# Mutating a nanobody against a Marinobacter HPt domain

The target was an HPt domain-containing protein from Marinobacter, possibly one domain of a larger protein.

Target sequence: MNDKPHLDEEALAELKDVMEEEFDVLIQTYLADSRSRIESLEQALSENNPDIFAKTAHSFKGSSINIGAPRLGQVCFEAEKLGKAGALEQAPAVLEQIYTEFREVQQRLENFG

Starting nanobody (VHH) sequence: QVQLVESGGGLVQAGGSLRLSCAASGNIYRILMSGWYRQTPGSQRELVATIVTLAPGIAGNTNYVDSVKGRFTISGDNAKNTVYLQMSSLKPEDTAVYYCNLLGRNGDDPRYYRYWGQGTQVTVSS

The predicted pose of the binder on its target:
């Protein structure tokens, strides 16, 4: 069982306090960017393009860690490893995990403030 | 200690252009958001433009207040910790003190801090 929290709520609360009104801009930017990256992962898989799959997973990992979503970051890291290894036959399972965790993160971020 | 140094302000005729620069000194990294704000006497500071950089390698996401869309362009150079505001088709209504702002981390501290410049005057004459 993954023991990372869905959100680092303490870090998010500190970030919200510093950013005040602009926190919502950050959150909406992250959510929109994440949806676009999920689409790119799906397309890279359908085109059997492990390089793009790995690069997209890498950036998604980075944005998720920076926003305070460590569990999503970890799943994105697993996807990155698959892309780097060219092992896209395993990618559908990891992409499902990304989708599931992203929906959890989205719900929690939308209810955070 | 982190300091923001603004440059590029001044007096310009309506329809003219200016390019504002803001360079951060000190050990700042992981700039999450940078931007430009402006303020006229008797008013609250107004957001003009921002860049949100979610992670290294992700293109910055830009946002503008409606009154400057199509006329102002914000850009950044993360390698130099510098943010720019290219202002075109300037109007007298753009007259204000412009402040740069960076939200980032420094040193080994995991917290984000907001840093402000001292402000630079932009005056657009009719």

Residues are numbered sequentially along each chain, not by an antibody scheme. All structures and binding effects described here came from prediction, not from laboratory measurement.

The site was largely helical. The target's Leu15, Val18, Met19, Val25 and Leu26 formed a hydrophobic patch beside acidic Glu22, met by the nanobody's CDR1, CDR3 and framework Tyr37. CDR2 covered a more polar surface running from the target's Thr29, Tyr30, Asp33 and Arg37 across to Ser59, Gly62, Ser63 and Asn66.

Each design was made from, and compared with, the best one so far, called the working design.

## Design 1: Y113F

The nanobody's Tyr113, in CDR3, only grazed the target's Val18. With Y113F, the design was neither a better nor a poorer predicted binder, and the mutation was not kept. Phe113 made no stable contact, so the tyrosine hydroxyl apparently contributed little.

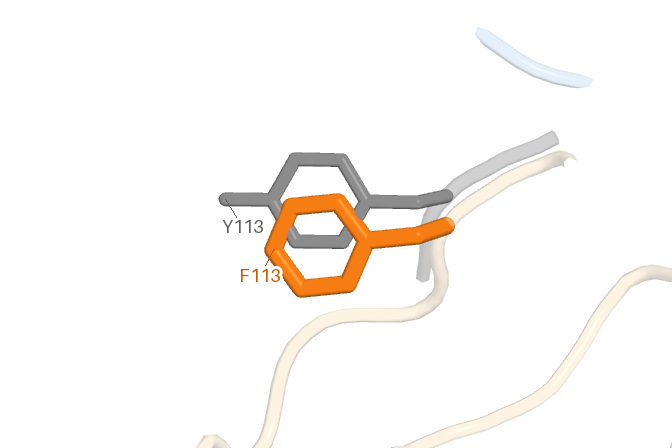
Y113F, with no target residue near enough to draw; close-ups show old side chains in gray, new ones in orange and target residues in blue. Each close-up shows one of several predicted models, with close polar atoms joined by dashes; only those that persist from model to model count as bonds in the text.

## Design 2: Y112G and R114T

In CDR3, Tyr112 packed against the target's Leu15, while Arg114 formed a salt bridge with target Glu22 and hydrogen-bonded to the backbone of Val18 and Met19. Replacing both gave a far poorer predicted binder, which was discarded. No reliable pose emerged, so the new contacts were unknown. Losing an aromatic ring and a charged anchor together probably left CDR3 little grip, though their shares could not be separated.

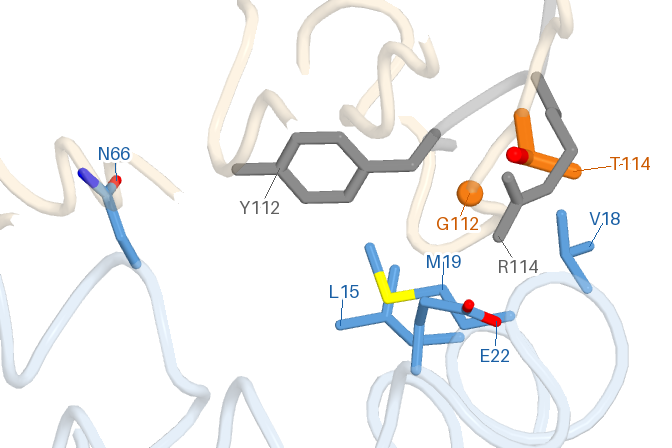
Y112G and R114T with target Leu15, Val18, Met19, Glu22 and Asn66.

## Design 3: S34R

Ser34, in CDR1, had no lasting contact with the target. S34R produced a better predicted binder and became the working design. Arg34 made no lasting contact either, so the contacts did not explain the gain. A positive charge might suit this acidic target at a distance, but that is conjecture.

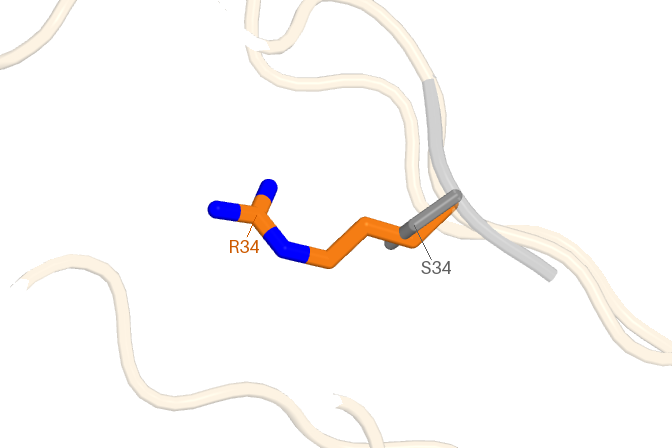
S34R, with no target residue close enough to draw.

## Design 4: I58T

Ile58, in CDR2, packed against the target's Arg37 and Ser59. The threonine variant was a poorer predicted binder, so isoleucine stayed. Thr58 only brushed those residues. Even polar side chains offer carbon atoms to pack against, and the shorter, more polar threonine probably covered them less well.

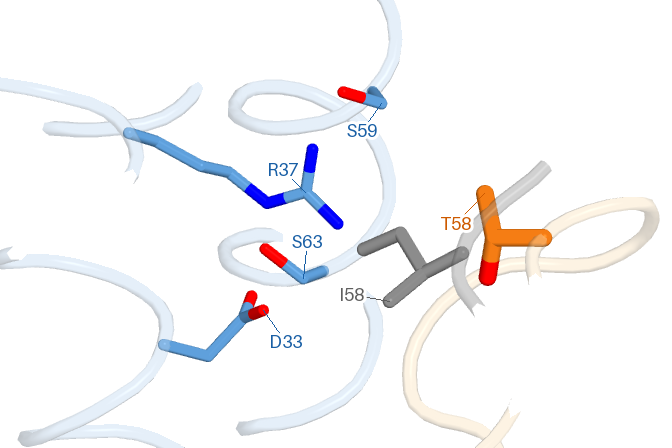
I58T with target Asp33, Arg37, Ser59 and Ser63.

## Design 5: V52I

Val52, also in CDR2, rested on the target's Thr29. Lengthening it to isoleucine made a better predicted binder, and V52I joined S34R in the working design. Ile52 retained that contact and also reached target Val25 and Leu26, while the nanobody's Ile58 gained packing against target Asp33. The added carbon likely filled space at the edge of the hydrophobic patch.

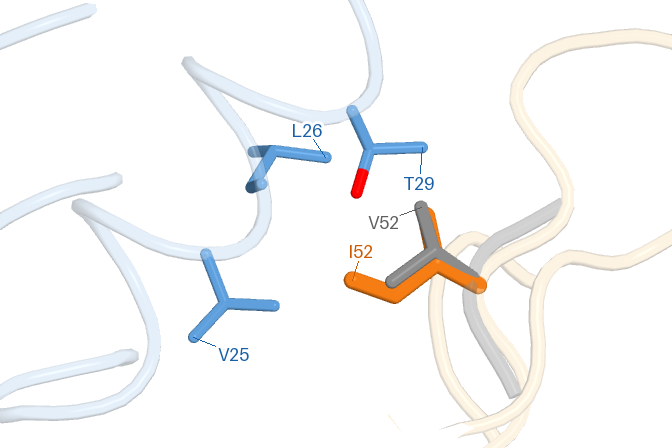
V52I with target Val25, Leu26 and Thr29.

## Design 6: I52M

The nanobody's Ile52 now lay against the target's Val25, Leu26 and Thr29. A poorer predicted binder resulted from I52M, and it was dropped. Met52 touched the same residues, but the nanobody's Arg114 lost its hydrogen bond to the target's Met19 backbone. A longer, more flexible side chain may have fitted less snugly than branched isoleucine and disturbed the nearby interface.

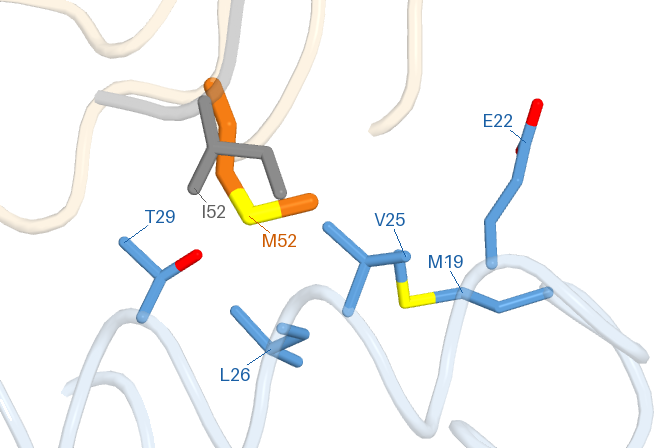
I52M with target Met19, Glu22, Val25, Leu26 and Thr29.

## Design 7: L32P

Leu32, in CDR1, packed against the target's Leu15 and Leu26. With proline there, the nanobody was a poorer predicted binder, and leucine was retained. Pro32 held no steady contact, and the nanobody's Ile52 lost touch with target Val25. Proline probably lacked the reach for this hydrophobic surface, and its restricted backbone may also have reshaped the loop.

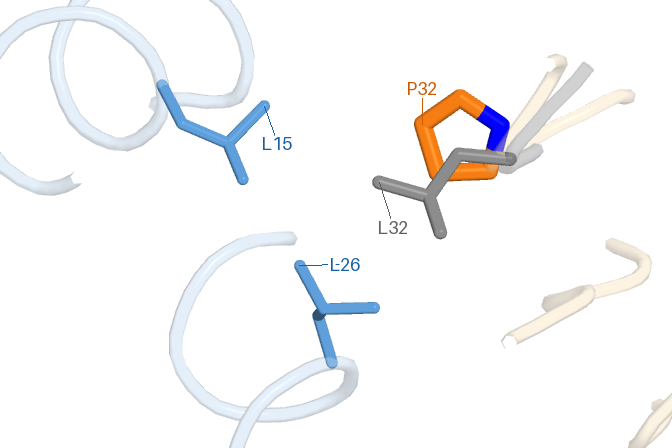
L32P with target Leu15 and Leu26.

## Design 8: L32R and R114W

These mutations replaced the nanobody's Leu32, which sat on target Leu15 and Leu26, and Arg114, which engaged target Glu22 and the Val18 and Met19 backbone. The pair yielded a far poorer predicted binder and was rejected.

Arg32 still touched the target's Leu15 and gained packing and a backbone hydrogen bond at Asn66, but left Leu26. Trp114 kept only the bond to the target's Val18 backbone. The nanobody's Tyr37 also lost its bond to target Glu22, and Ile58 its contact with target Asp33. Putting charge on a hydrophobic patch and removing an acid's partner were both plausible costs, though neither was isolated.

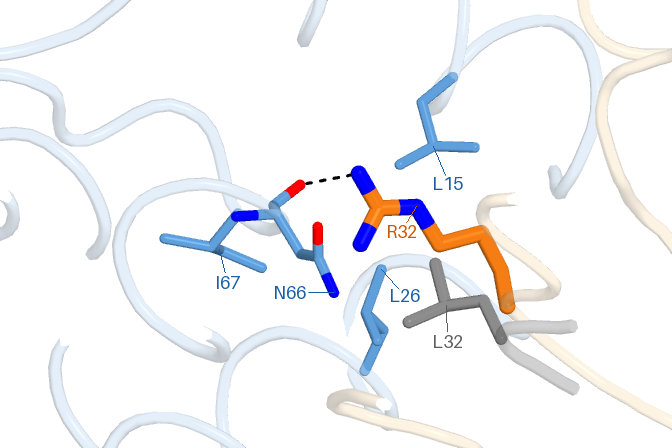
L32R with target Leu15, Leu26, Asn66 and Ile67.

## Design 9: Y112E

Here the nanobody's Tyr112, which covered target Leu15, was changed alone. Y112E was a far poorer predicted binder and went no further. Glu112 found no stable partner. The nanobody's Tyr113 gained a hydrogen bond to target Glu14, but its Arg30, Leu32 and Ile58 lost contact with target Asn66, Leu26 and Asp33, respectively. A carboxylate likely made a poor cover for leucine, especially near the target's own acids.

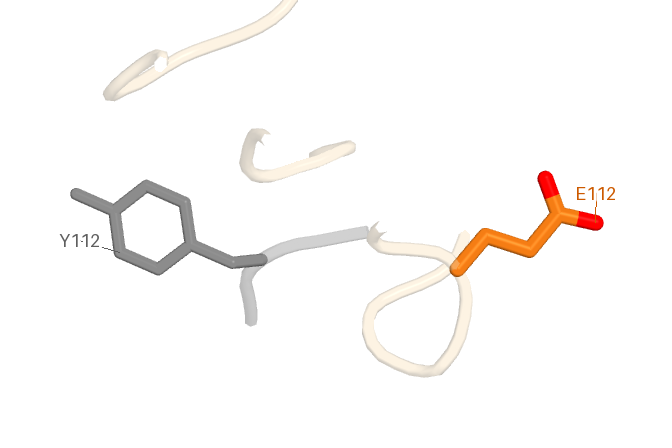
Y112E, with the old binder laid onto the new pose and no target residue close enough to draw.

## Design 10: I58R

By this point the nanobody's Ile58 packed against the target's Asp33, Arg37 and Ser59. Arginine in its place gave a poorer predicted binder and was not adopted. Arg58 formed a salt bridge with target Asp33 and hydrogen-bonded to the side chain and backbone of Ser59, but sat close to positively charged Arg37. The nanobody's Ala55 also came off target Ser63. Repulsion and lost packing presumably outweighed the new polar bonds.

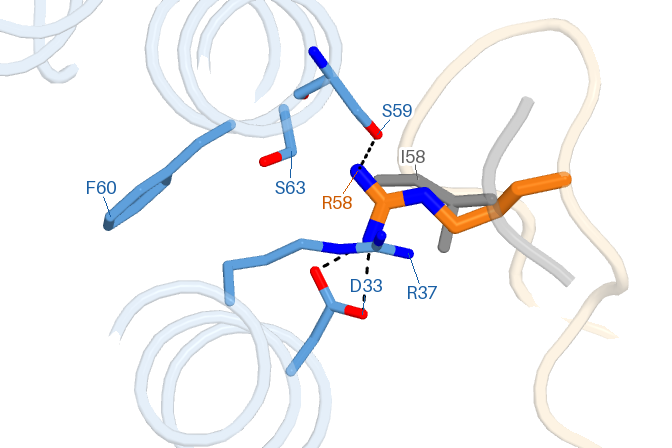
I58R with target Asp33, Arg37, Ser59, Phe60 and Ser63.

## Design 11: T53Q and I58T

In CDR2, Thr53 had no regular target contact, whereas Ile58 spanned the target's Asp33, Arg37 and Ser59. The double mutant was set aside as a poorer predicted binder. Gln53 stayed clear of the target, and Thr58 packed only on Ser59. The earlier result for I58T alone suggested that it could account for the loss, leaving the effect of T53Q uncertain.

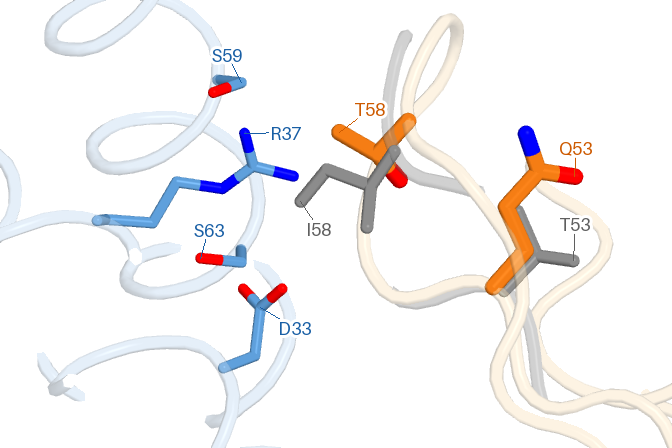
T53Q and I58T with target Asp33, Arg37, Ser59 and Ser63.

## Design 12: I58Q and R105T

The nanobody's Ile58, lying on target Asp33, Arg37 and Ser59, was changed along with CDR3's Arg105, which skimmed target Asn66. Together they made a poorer predicted binder, and neither was kept. Gln58 met isoleucine's former partners only lightly, Thr105 had no steady contact, and the nanobody's Arg111 stopped packing on target Glu14. Looser packing at position 58 was a likely cause, but R105T may have contributed.

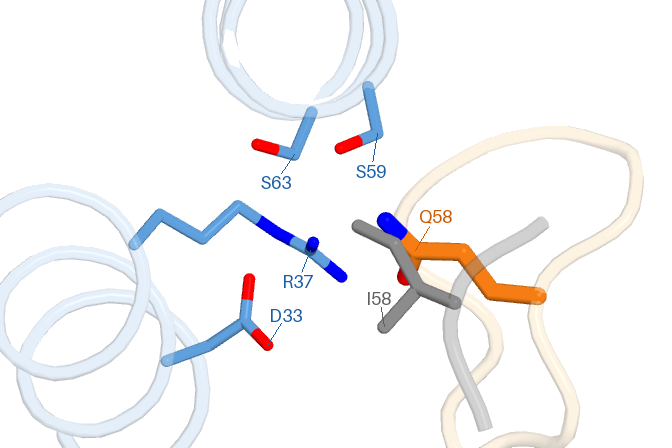
I58Q with target Asp33, Arg37, Ser59 and Ser63.

## Design 13: R30Q and L103V

Arg30, in CDR1, hydrogen-bonded to the target's Asn66, and Leu103, in CDR3, packed against target Val18 and Met19. The combination was a better predicted binder, so both mutations entered the working design. Gln30 barely reached Asn66, while Val103 kept leucine's partners. The contacts offered no clear explanation, and neither mutation could be credited alone. The hydrogen bond from Arg30 appeared dispensable in this setting.

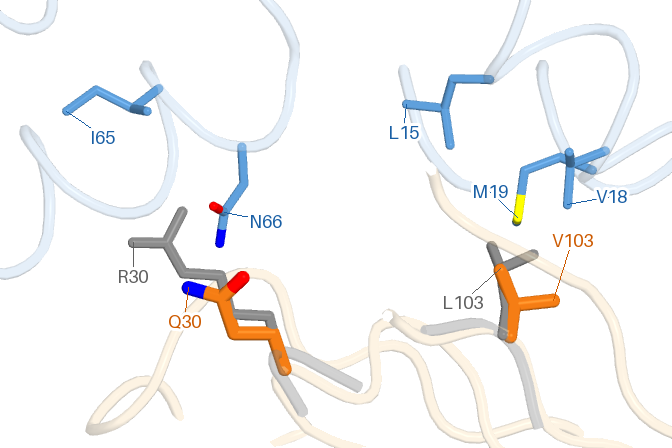
R30Q and L103V with target Leu15, Val18, Met19, Ile65 and Asn66.

## Design 14: N106T

Asn106, in CDR3, made no persistent contact with the target. N106T left an essentially equivalent predicted binder, and the working design stood. Thr106 made no such contact either, consistent with an exchange of small polar residues outside the interface.

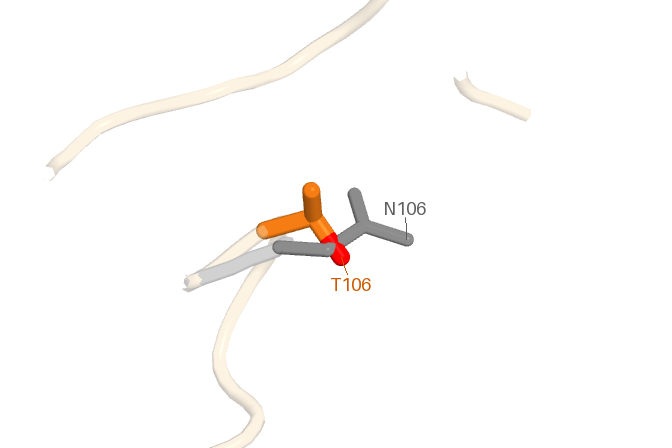
N106T, with no target residue near enough to draw.

## Design 15: Y113F

Y113F was tried on the updated nanobody, where Tyr113 still lightly touched the target's Val18. The result was a comparable predicted binder, and tyrosine remained. Phe113 touched Val18 just as lightly, again suggesting that the hydroxyl mattered little.

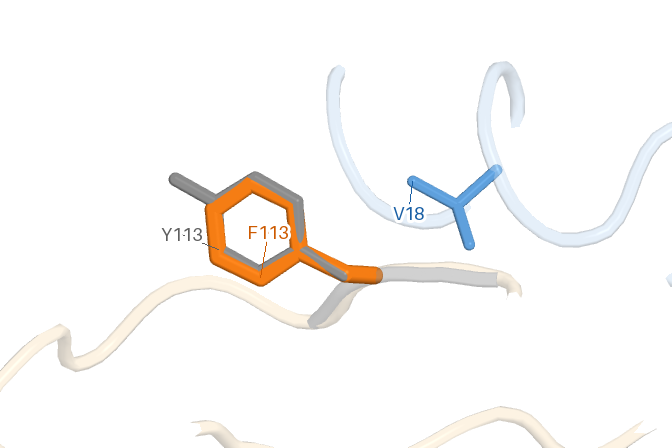
Y113F with target Val18.

## Design 16: I58V

This mutation removed one carbon from the nanobody's Ile58, which packed on target Asp33, Arg37 and Ser59. The design proved a poorer predicted binder and was dropped. Val58 lost Asp33 and scarcely met the others. Because valine is also nonpolar and branched, the result implied that isoleucine's reach mattered as well as its chemistry.

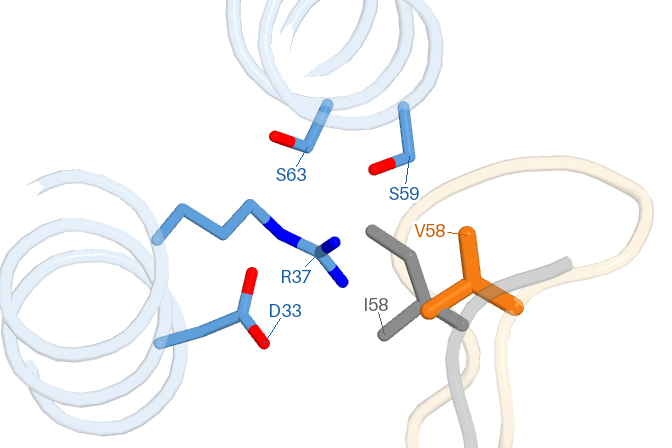
I58V with target Asp33, Arg37, Ser59 and Ser63.

## Design 17: Y112D

The nanobody's Tyr112, still resting on target Leu15, was replaced by aspartate. Out came a far poorer predicted binder, so tyrosine was kept.

Asp112 made no stable contact, and the interface rearranged. The nanobody's Leu32 and Asn63 gained packing on target Met19 and Val25, respectively, and its Arg105 formed a salt bridge with target Glu14. Meanwhile its Ala55 left target Ser63, Ile58 left target Arg37, and Arg114 lost the bond to the target's Val18 backbone. As with glutamate, exchanging the ring for an acid seemed to unsettle the whole pose.

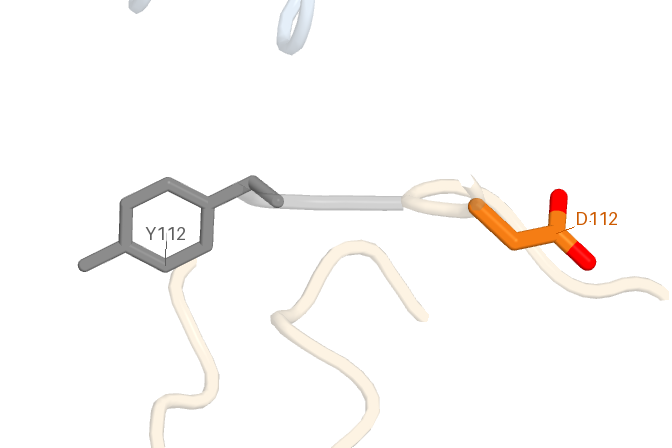
Y112D, with the old binder laid onto the new pose and no target residue near enough to draw.

## Design 18: I58T and R114K

The nanobody's Ile58 covered target Asp33, Arg37 and Ser59, while its Arg114 bound target Glu22 and the Val18 and Met19 backbone. Mutating both produced a far poorer predicted binder, which was not carried forward.

Thr58 only grazed the target's Arg37 and Ser59. Lys114 kept the backbone bonds, packed on target Val18 and formed salt bridges with Glu20 and Glu22, while framework Leu47 gained packing on target Glu22. I58T alone had cost less on an earlier working design, hinting that lysine could not replace arginine's broad guanidinium group, although the contacts did not show why.

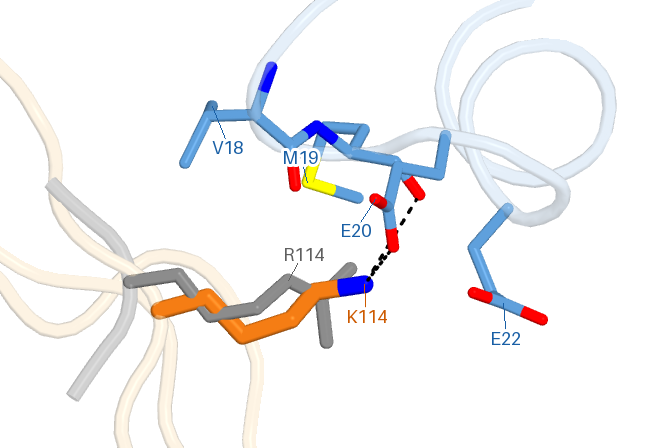
R114K with target Val18, Met19, Glu20 and Glu22.

## The final design

The best overall was design 13, carrying R30Q, S34R, V52I and L103V. It was a far better predicted binder than the starting nanobody, with a confidently modelled interface.

Final sequence: QVQLVESGGGLVQAGGSLRLSCAASGNIYQILMRGWYRQTPGSQRELVATIITLAPGIAGNTNYVDSVKGRFTISGDNAKNTVYLQMSSLKPEDTAVYYCNLVGRNGDDPRYYRYWGQGTQVTVSS

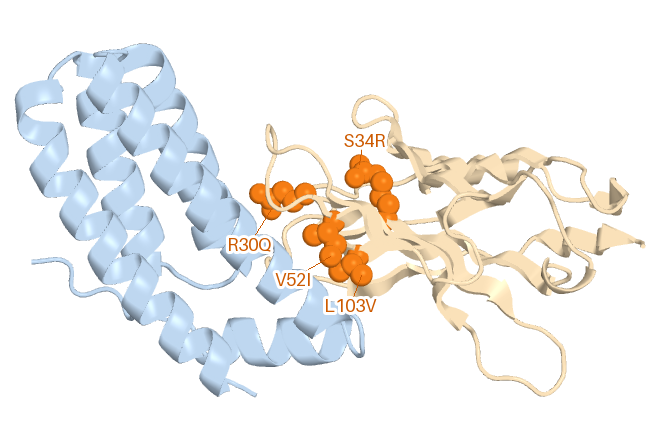
The final complex, with the target in pale blue, the binder in pale orange and side chains that differ from the start as orange spheres.

## What this target wants from a binder

The predictions favored nonpolar cover for the target's hydrophobic patch: the nanobody's Leu32 and Tyr112 on Leu15, its Val103 on Val18 and Met19, and its Ile52 on Val25, Leu26 and Thr29. Isoleucine did better than valine or methionine at position 52, and it was also preferred at 58, across the target's Asp33, Arg37 and Ser59.

The nanobody's Arg114 appeared to be the polar anchor, holding the target's backbone and sharing Glu22 with framework Tyr37, although it was never mutated alone. The nanobody's Met33, Leu54, Ala55 and Asn61 added packing but went untested. Arg34 was favored without direct contact, and conservative changes at 106 and 113 were tolerated.

The predictions argued most strongly against acids at nanobody position 112 and against combinations that removed Arg114. They also disfavored proline at 32 and shorter, polar or charged side chains at 58, even one that offered a new salt bridge.